Antibody Fv variants against co-chaperonin GroES

The target is the co-chaperonin GroES: MRLKPLGDRVVVKVIQAEEVTKGGVILPGTAKEKPQQGEVVAVGTGEYIDGKKVELEVKVGDRVIFSKYAGTEVKLDGEEYLLLRESDILAIIE

We start from this Fv, its heavy chain (HC) and light chain (LC) each numbered sequentially: VH: EVQLVQSGAEVKKPGESLKISCKGSGYDFTSYYIGWVRQMPGKGLEWMGDIFPGSSATYYSEKFKVQVTISADKSISTAYLQWSSLKASDTAMYYCARGLTRIRDKLAYWGQGTLVTVSS VL: DIVMTQTPLSLSVTPGQPASISCRSSQSLLFENGNNALHWYLQKPGQSPQLLIYEASTRFEGVPDRFSGSGSGTDFTLKISRVEAEDVGVYYCMQDPQAPPTFGQGTKVEIK

The two are predicted to dock like this:
């Protein structure tokens, strides 16, 4: 089964592996707290702003970091995912 | 069969360092948050922070962010809570607990606690 | 910074009688999906806390059905339909993960 998010929503799966960015970019504020990472597994259809559809900037397969308290759990076939809004995504890695 | 087993009780003096441990078993250690909770003598529960061992993602309560360091060694399925310089006010019971699901979620499985006593 | 307020702070109950504990949050705990991010714990004397109820009303596995939770938004209630000797201890409400996790101050339940 697959989730198809609507609007500006994005489905992510939390990434277990710790990795250094390939470009050598060091994210601010990582000395004490490290943000959670996820892989985008589905992206929403976009939102209408001022009568025009604005598509999401994230794509399936992107690795992202996101807000500490963002997201709602969604379970599908025993797997846990997070349903986020695109605004909860702080950056795309790489 | 989820189990969290904590290191034994500690008696320390002010100014000493300390690292206490929480070993998880019966599940994929890297896939769940481990949180730390303080209970001062005769007091309630205070959430201190957590870690996701699979990515080392960490977050602290603002009250504890300067006081402690949370870490994990996933090769031995162990999370840690650490002080660089203990104070008498750090005397408390410290629990580790695992979330119910693989996201940050309600604390469902608890260790037995580690009593830390800091006195001269 | 969500403040969780429990009432009463102490409760003395005749065995077999009902008990009720209130928890109020400083902000709504209702998520967009209709779930309330409010959980109940029991700490029996000399033991670690144990999860009783999560998401306001769902019993954790192994929890007897005499425990029930209700409420939404900012006001929540834990009920014990008939208190038994094993139910003594301190009950805490907690909110998470909508904000940094916070606990109520606790309600001590004793048998008279």
């Amino acid at each position: 089964m697959r989730l198809k998010p609507l609007g500006d929503r994005v489905v992510v799966k939390v990434i277990q592996a710790e990795e250094v960015t390939k470009g050598g970019v060091i994210l601010p504020g990582t000395a004490k707290e490290k943000p959670q990472q996820g892989e985008v597994v589905a992206v929403g259809t976009g939102e209408y702003i001022d009568g025009k559809k604005v598509e999401l900037e994230v794509k399936v397969g992107d690795r992202v970091i996101f807000s500490k308290y963002a997201g709602t759990e969604v379970k599908l076939d025993g797997e846990e995912y997070l349903l986020l809004r695109e605004s909860d995504i702080l950056a795309i890695i790489e | 069969e989820v189990q969290l087993v904590q290191s034994g009780a500690e008696v320390k003096k002010p100014g000493e360092s300390l690292k206490i441990s929480c070993k998880g078993s019966g599940y994929d250690f890297t896939s769940y948050y481990i949180g730390w909770v303080r209970q001062m003598p005769g007091k309630g529960l205070e959430w201190m922070g957590d870690i996701f061992p699979g990515s080392s993602a960490t977050y602290y309560s603002e009250k504890f962010k300067v006081q402690v360091t949370i870490s994990a060694d996933k090769s031995i399925s162990t999370a840690y809570l650490q002080w660089s310089s203990l104070k008498a006010s750090d005397t408390a019971m410290y629990y580790c607990a695992r979330g119910l699901t693989r996201i940050r979620d309600k604390l469902a499985y608890w260790g037995q606690g580690t009593l830390v006593t800091v006195s001269s | 910074d969500i403040v969780m307020t429990q009432t009463p702070l102490s409760l003395s109950v005749t065995p077999g009688q009902p008990a009720s504990i209130s928890c109020r949050s400083s902000q709504s705990l209702l998520f967009e999906n209709g779930n309330n991010a409010l959980h109940w714990y029991l700490q029996k004397p000399g033991q670690s806390p144990q999860l009783l109820i999560y998401e306001a009303s769902t019993r954790f596995e192994g929890v007897p059905d005499r425990f029930s939770g209700s409420g939404s938004g900012t006001d929540f209630t834990l009920k014990i339909s008939r208190v038994e000797a094993e139910d003594v201890g301190v009950y805490y409400c907690m909110q998470d993960p909508q904000a940094p996790p916070t606990f109520g101050q606790g309600t001590k339940v004793e048998i008279k």

Every structure and binding outcome here is a computer prediction, not a measurement.

1. We begin with three replacements at once: HC S56Y, HC T101W and LC P101W. HC S56, in CDR-H2, grazes target E18 and K34; HC T101, in CDR-H3, rests against target E80; and LC P101, in CDR-L3, just reaches target Y69. The prediction is that introducing all three will sharply lower binding, so the starting design remains our best so far, the incumbent. No reliable bound structure emerges. Three new aromatic side chains may be too much bulk, but we cannot single one out.

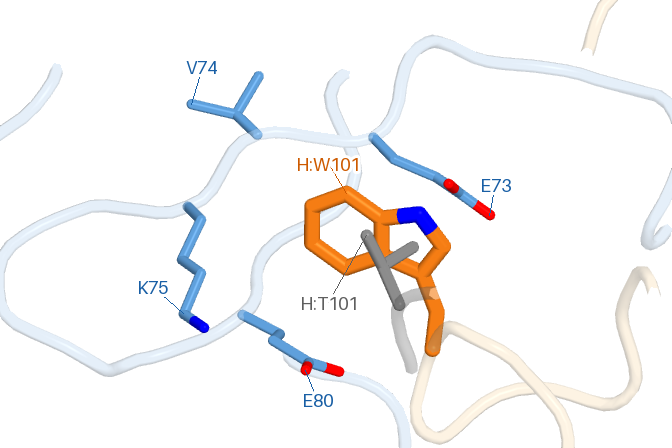
HC T101W is shown with target E73, V74, K75 and E80, with the old side chain gray, the new one orange and target residues blue. Throughout, dashed lines are the polar contacts of just the one model drawn; the description keeps to bonds found in a majority of the models.

2. Now take HC I103F, in CDR-H3, where the isoleucine lies against target E73 and L82. There is reason to expect that this makes binding stronger, and the variant becomes the incumbent. The phenylalanine keeps both neighbours and adds target K13, V14, E80 and Y81, although HC T101 loses its contact with E80. A broad, flat ring probably suits this patch because it can cover the target's valine and leucine along with the nonpolar stems of the charged residues around them.

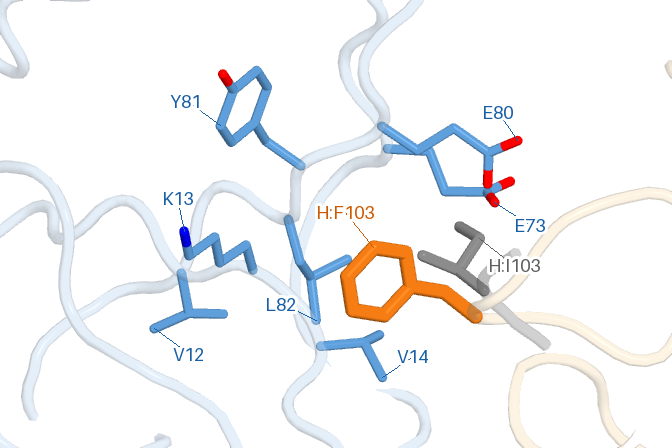
HC I103F is shown among target K13, V14, E73, E80, Y81 and L82.

3. LC P101E puts an acid in CDR-L3, in place of the proline that brushes target Y69. The replacement is predicted to reduce affinity greatly, and the incumbent stays. With no dependable model of the complex, we have no contacts to explain why. In general, such an exchange frees a loop's backbone and brings in a charge that needs either water or a partner.

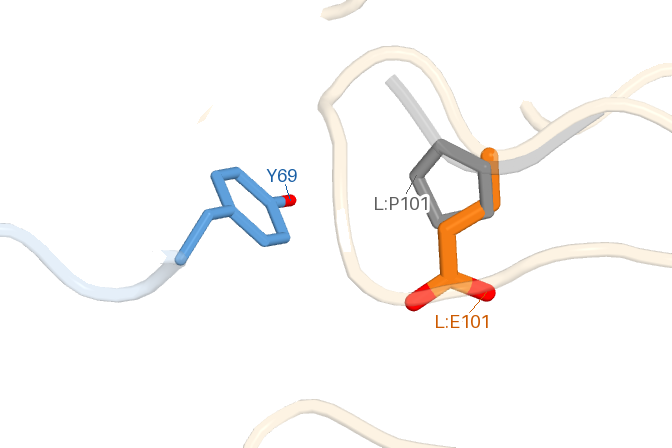
LC P101E is laid onto the incumbent's pose beside target Y69.

4. This variant combines HC Y33W, HC S56Y and LC T58N. HC Y33, in CDR-H1, hydrogen-bonds to target Q36 and leans on K68. HC S56 skims target K34, and LC T58, in CDR-L2, has no lasting contact. Basically, the combination pushes predicted binding upward, and all three replacements are carried forward. HC W33 lies against target Q36 and K68, HC Y56 reaches target E19, and LC N58 remains unengaged. Elsewhere, HC K74 gains a hydrogen bond to target Q16 and HC T101 meets target E73, while HC F52, S55 and A57 lose contacts with target Q36. The added aromatic surface is a plausible benefit, but no replacement is isolated here.

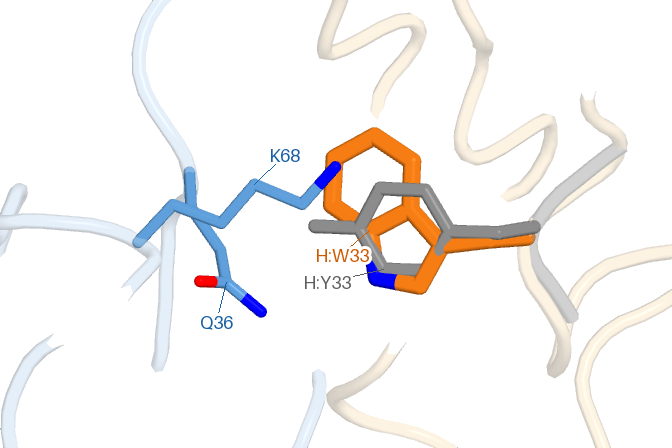
HC Y33W is shown with target Q36 and K68.

5. Next come HC D50K, HC G54S and LC N33D. In CDR-H2, HC D50 forms a salt bridge with target K68, and HC G54 makes a backbone-to-backbone hydrogen bond with target A17. LC N33, in CDR-L1, touches target T72. Introducing these is expected to lower binding steeply, so we keep the incumbent. The variant cannot be placed on the target with any certainty. A lysine facing target K68 could turn attraction into repulsion, though crowding at the former glycine or the new LC charge could also contribute.

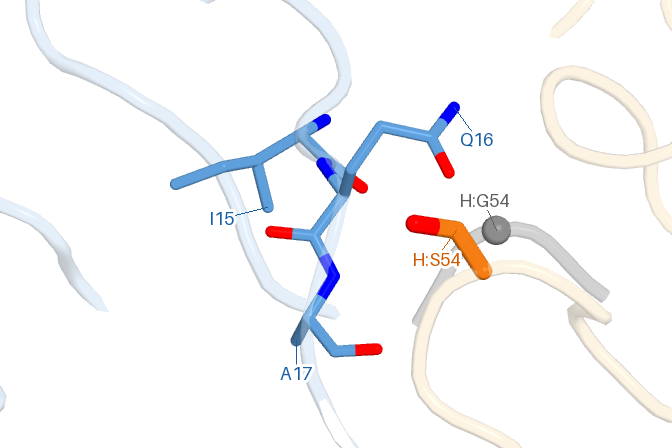
HC G54S is laid onto the incumbent's pose near target I15, Q16 and A17.

6. HC D105R reverses a charge in CDR-H3, where the aspartate also forms a salt bridge with target K68. We have reason to expect much weaker binding, and the incumbent stands. The arginine does find partners, pairing with target E73 and hydrogen-bonding to the backbone of G71. But target K68 loses this aspartate, its bridge to HC D50 and its contact with HC W33. The new salt bridge seems a poor trade for the network around that lysine.

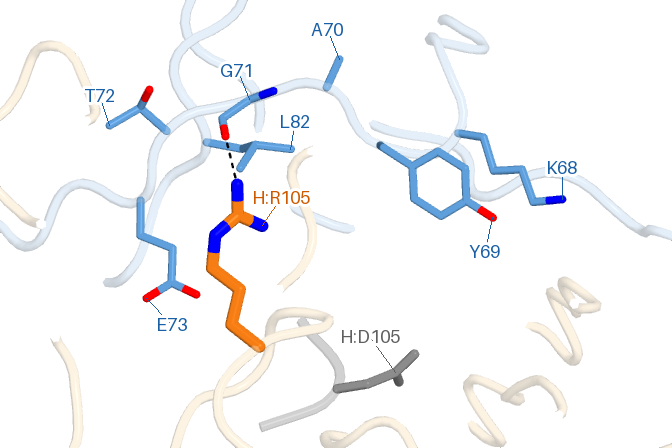
HC D105R is shown with target K68 through E73 and L82.

7. Consider HC F103L. The phenylalanine spans target K13, V14, E73, E80, Y81 and L82. The replacement greatly reduces computed affinity and is set aside. Leucine keeps most of those neighbours but loses target K13. Other contacts shift too: HC W33 leaves target Q36 and HC Y56 leaves target E19, while LC F31 meets target T72. Presumably a smaller, branched side chain can touch much the same residues without filling the space as well as a ring.

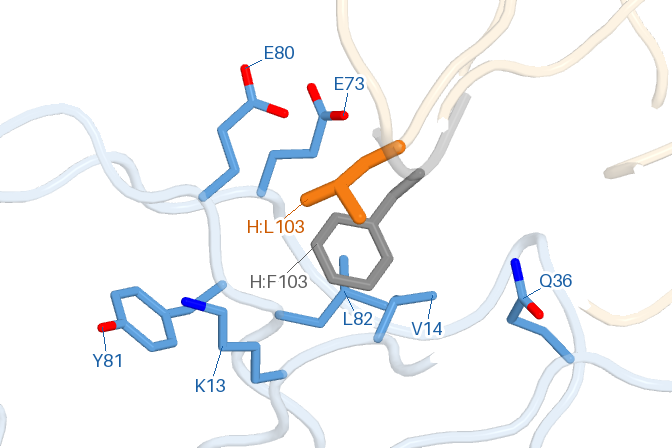
HC F103L is shown among target K13, V14, E73, E80, Y81 and L82.

8. At the same position, HC F103K puts a flexible, charged chain where the ring covers target V14 and L82, close to the acids E73 and E80. Basically, this pushes predicted binding far downward, and the phenylalanine stays. We get no trustworthy bound arrangement. The nearby acids might seem to invite a lysine, but the likelier reading is that this patch needs nonpolar cover more than an opposite charge.

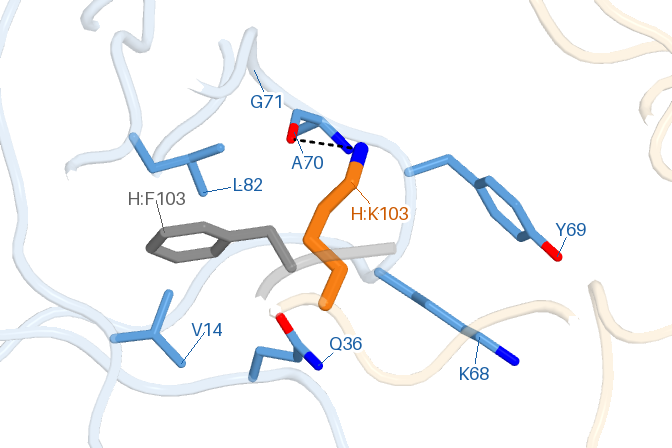
HC F103K is shown with target V14, Q36, K68 through G71 and L82.

9. Here we have HC S55N, HC Y56S and HC F103P together. In CDR-H2, HC S55 only grazes target I15, A17 and Q37, and HC Y56 rests on target E19. HC F103 covers the patch around target V14 and L82. Introducing the three is predicted to lower binding, so the incumbent holds. HC N55 makes hydrogen bonds to target Q36 and the backbone of I15 and Q16, and HC S56 bonds to target E18. HC P103, however, retains only target E73, E80 and L82, and HC T58 loses hydrogen bonds to the target backbone. The new polar contacts may partly offset the missing ring, but we cannot separate the effects.

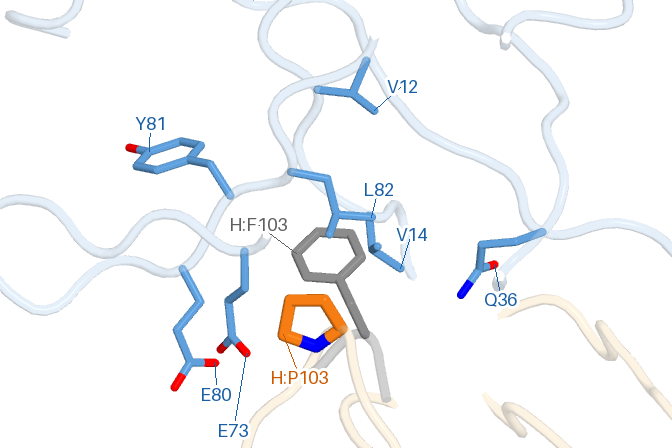
HC F103P is shown among target V14, E73, E80, Y81 and L82.

10. We return to LC P101E, now on an incumbent that includes HC W33, HC Y56 and LC N58, with the proline resting against target Y69. There is reason to expect stronger binding this time, and the variant becomes the incumbent. The glutamate stays against target Y69, hydrogen-bonds to it and forms a salt bridge with K68. HC F52 and S55 also regain their contacts with target Q36. Compare variant 3, where this same replacement is predicted to be very costly. The replacements from variant 4 may position the loop so that the acid can reach a partner, though we cannot say which of them matters.

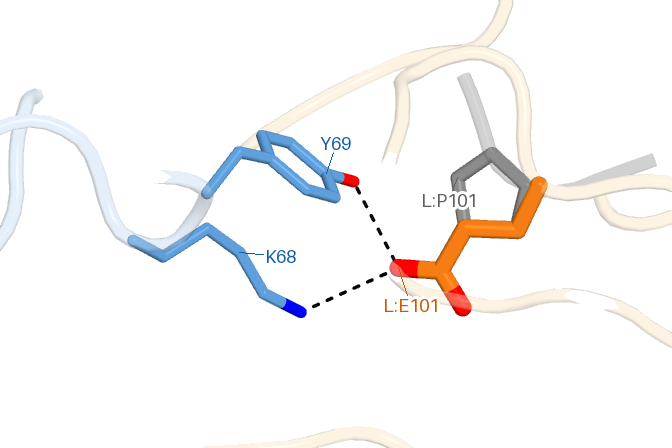
LC P101E is shown with target K68 and Y69.

11. Back in CDR-H3, we have HC R104I. The arginine hydrogen-bonds to the backbone of target K68, A70 and G71 and lies along E73. The replacement severely reduces modelled affinity and is not kept. No convincing complex is found. Arginine can offer hydrogen bonds to several backbone carbonyls at once, whereas an isoleucine side chain offers none, so this target loop probably loses an anchor.

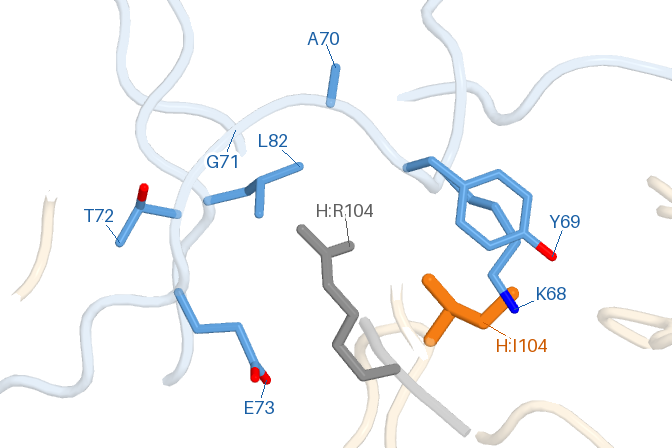
HC R104I is laid onto the incumbent's pose by target K68 through E73 and L82.

12. HC R104V puts a still smaller side chain in place of the arginine that holds the backbone of target K68, A70 and G71. Basically, it pushes expected binding a long way down, leaving the incumbent in place. Again the bound structure is uncertain. Trimming the branched side chain brings no rescue, which suggests that the missing reach and hydrogen bonds are what matter.

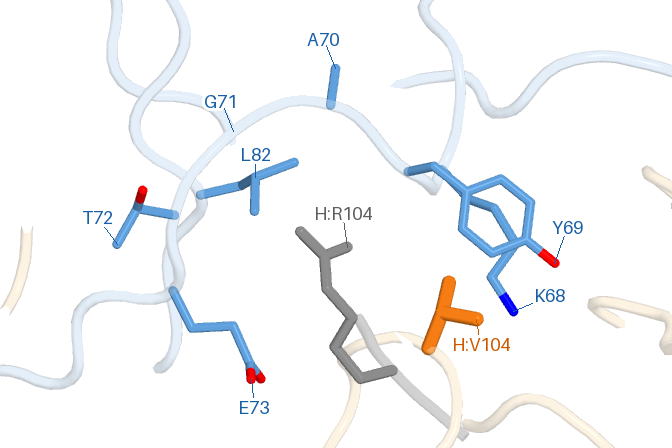
HC R104V is laid onto the incumbent's pose by target K68 through E73 and L82.

13. HC T58G removes a side chain from CDR-H2. The threonine hydrogen-bonds to the backbone of target K32 and K34, and its own backbone also pairs with K34. We expect that introducing glycine will lower binding substantially, so the threonine stays. HC G58 only skims target A31 through K34. Its neighbours rearrange, with HC I51 meeting target A31 while HC A57 and Y59 lose target Q36 and P35, respectively. The threonine's hydroxyl and more restricted backbone probably keep CDR-H2 aligned with this target loop.

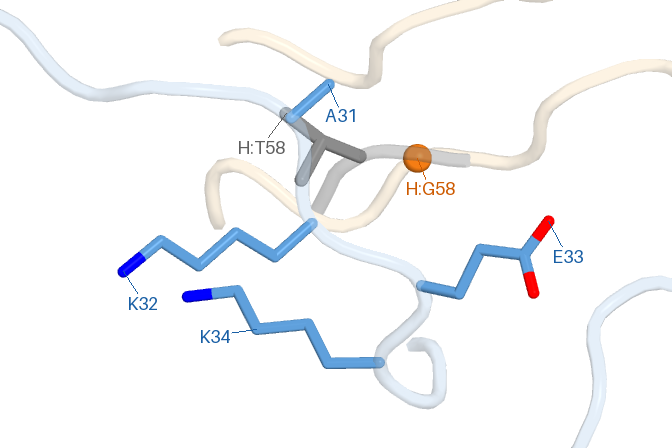
HC T58G is shown with target A31, K32, E33 and K34.

14. Now take HC D50Y, which places an aromatic ring where the aspartate pairs with target K68. There is reason to expect far weaker binding, and the incumbent is unchanged. We have no reliable structure to inspect. Tyrosine cannot make the salt bridge and may crowd the site. Variant 5 also removes this acid, and both results fit a need for negative charge beside the target lysine.

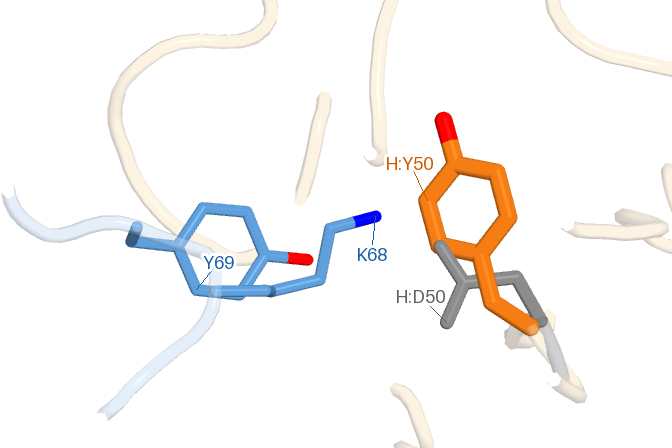
HC D50Y is laid onto the incumbent's pose near target K68 and Y69.

15. This variant carries HC T30L, HC A57Y and HC Y59H. HC T30, in CDR-H1, hydrogen-bonds to target Q16. In CDR-H2, HC A57 touches target Q36, while HC Y59 lies against target P35, K68 and Y69 and bonds to the backbone of Q36 and K68. Together the replacements markedly reduce predicted affinity, and none is kept. HC Y57 spreads over target K34, P35 and Q36, but HC L30 hardly reaches target Q16, and HC H59 only rests on target K68. The lost hydrogen bonds and packing may outweigh the new surface, although we cannot divide the blame.

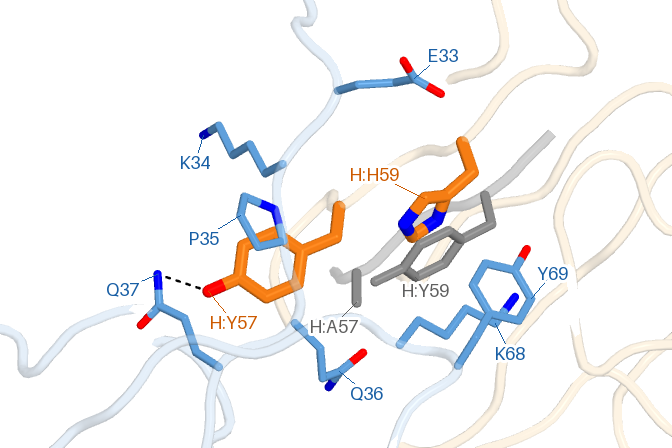
HC Y59H and HC A57Y are shown with target E33 through Q37, K68 and Y69.

16. HC R104Y offers a large ring with a hydroxyl where arginine bonds to the backbone of target K68, A70 and G71. Basically, this pushes computed binding steeply downward, and we keep the arginine. The variant has no well-defined placement on the target. Taken with isoleucine and valine, it suggests that neither bulk nor a lone hydroxyl can stand in for arginine's charged, multiply bonding tip.

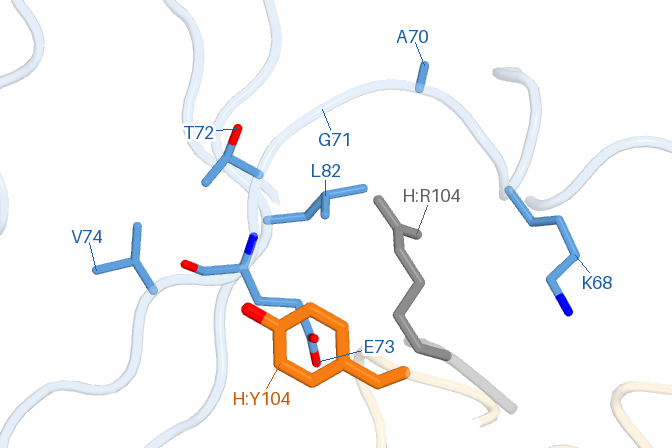
HC R104Y is laid onto the incumbent's pose near target K68, A70, G71 and E73.

17. HC F103V puts a short, branched side chain in place of the ring that touches target K13, V14, E73, E80, Y81 and L82. Introducing it is predicted to lower binding greatly, so the incumbent remains. Valine reaches only target E73. Farther away, HC Y56 loses target E18 and E19, and HC K74 loses its bond to target Q16. As with leucine, being hydrophobic appears insufficient without the breadth of the ring.

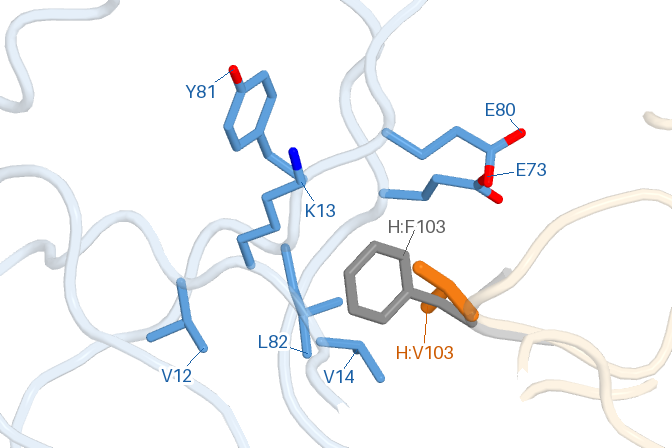
HC F103V is shown among target K13, V14, E73, E80, Y81 and L82.

18. HC F52M exchanges a CDR-H2 ring, which sits against target V14 and Q36, for a flexible nonpolar chain. There is reason to expect that this makes binding much weaker, and it is not carried forward. Methionine makes no persistent contact, HC S55 loses its bond to target Q36, and HC Y56 comes away from target E18 and E19. The rigid ring probably both covers the target surface and braces its own loop.

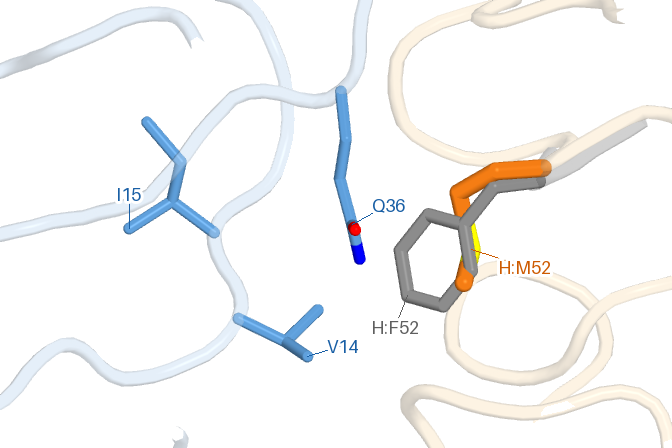
HC F52M is shown with target V14, I15 and Q36.

The best design overall is variant 10, which carries HC Y33W, S56Y and I103F with LC T58N and P101E, and is predicted to bind far better than the start: VH: EVQLVQSGAEVKKPGESLKISCKGSGYDFTSYWIGWVRQMPGKGLEWMGDIFPGSYATYYSEKFKVQVTISADKSISTAYLQWSSLKASDTAMYYCARGLTRFRDKLAYWGQGTLVTVSS VL: DIVMTQTPLSLSVTPGQPASISCRSSQSLLFENGNNALHWYLQKPGQSPQLLIYEASNRFEGVPDRFSGSGSGTDFTLKISRVEAEDVGVYYCMQDPQAPETFGQGTKVEIK

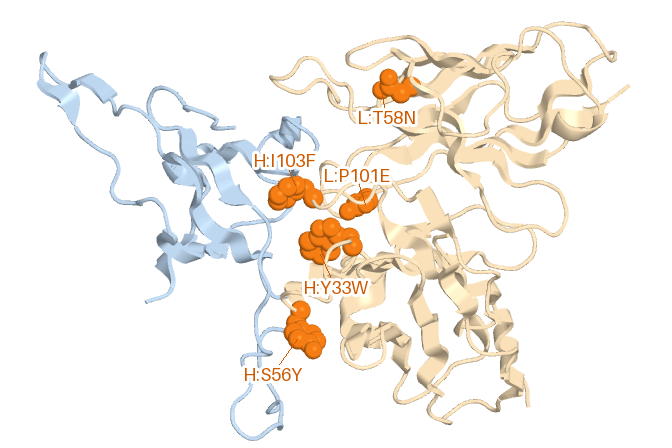
The whole final complex is shown with the target pale blue, the binder pale orange and the side chains that differ from the start as orange spheres.

So what does GroES want from a binder? In CDR-H3, the predictions favor phenylalanine at HC 103, covering the patch around target V14 and L82, and arginine at HC 104, bonding to the backbone of target K68, A70 and G71. Around target K68 they favor acids at HC 50, HC 105 and LC 101, though the last helps only with the replacements of variant 4 present. That group, favored as a whole, puts HC W33 against target Q36 and K68 and HC Y56 against target E19.

Along CDR-H2, the predictions favor phenylalanine at HC 52, against target V14 and Q36, and threonine at HC 58, holding the backbone of target K32 and K34. HC T30 and Y59 also look worth keeping, though they are only changed in combination. The things to avoid are smaller or charged side chains at HC 103, a flexible chain at HC 52, removal of the acids facing target K68, and loss of the side chains that hydrogen-bond to the target's backbone.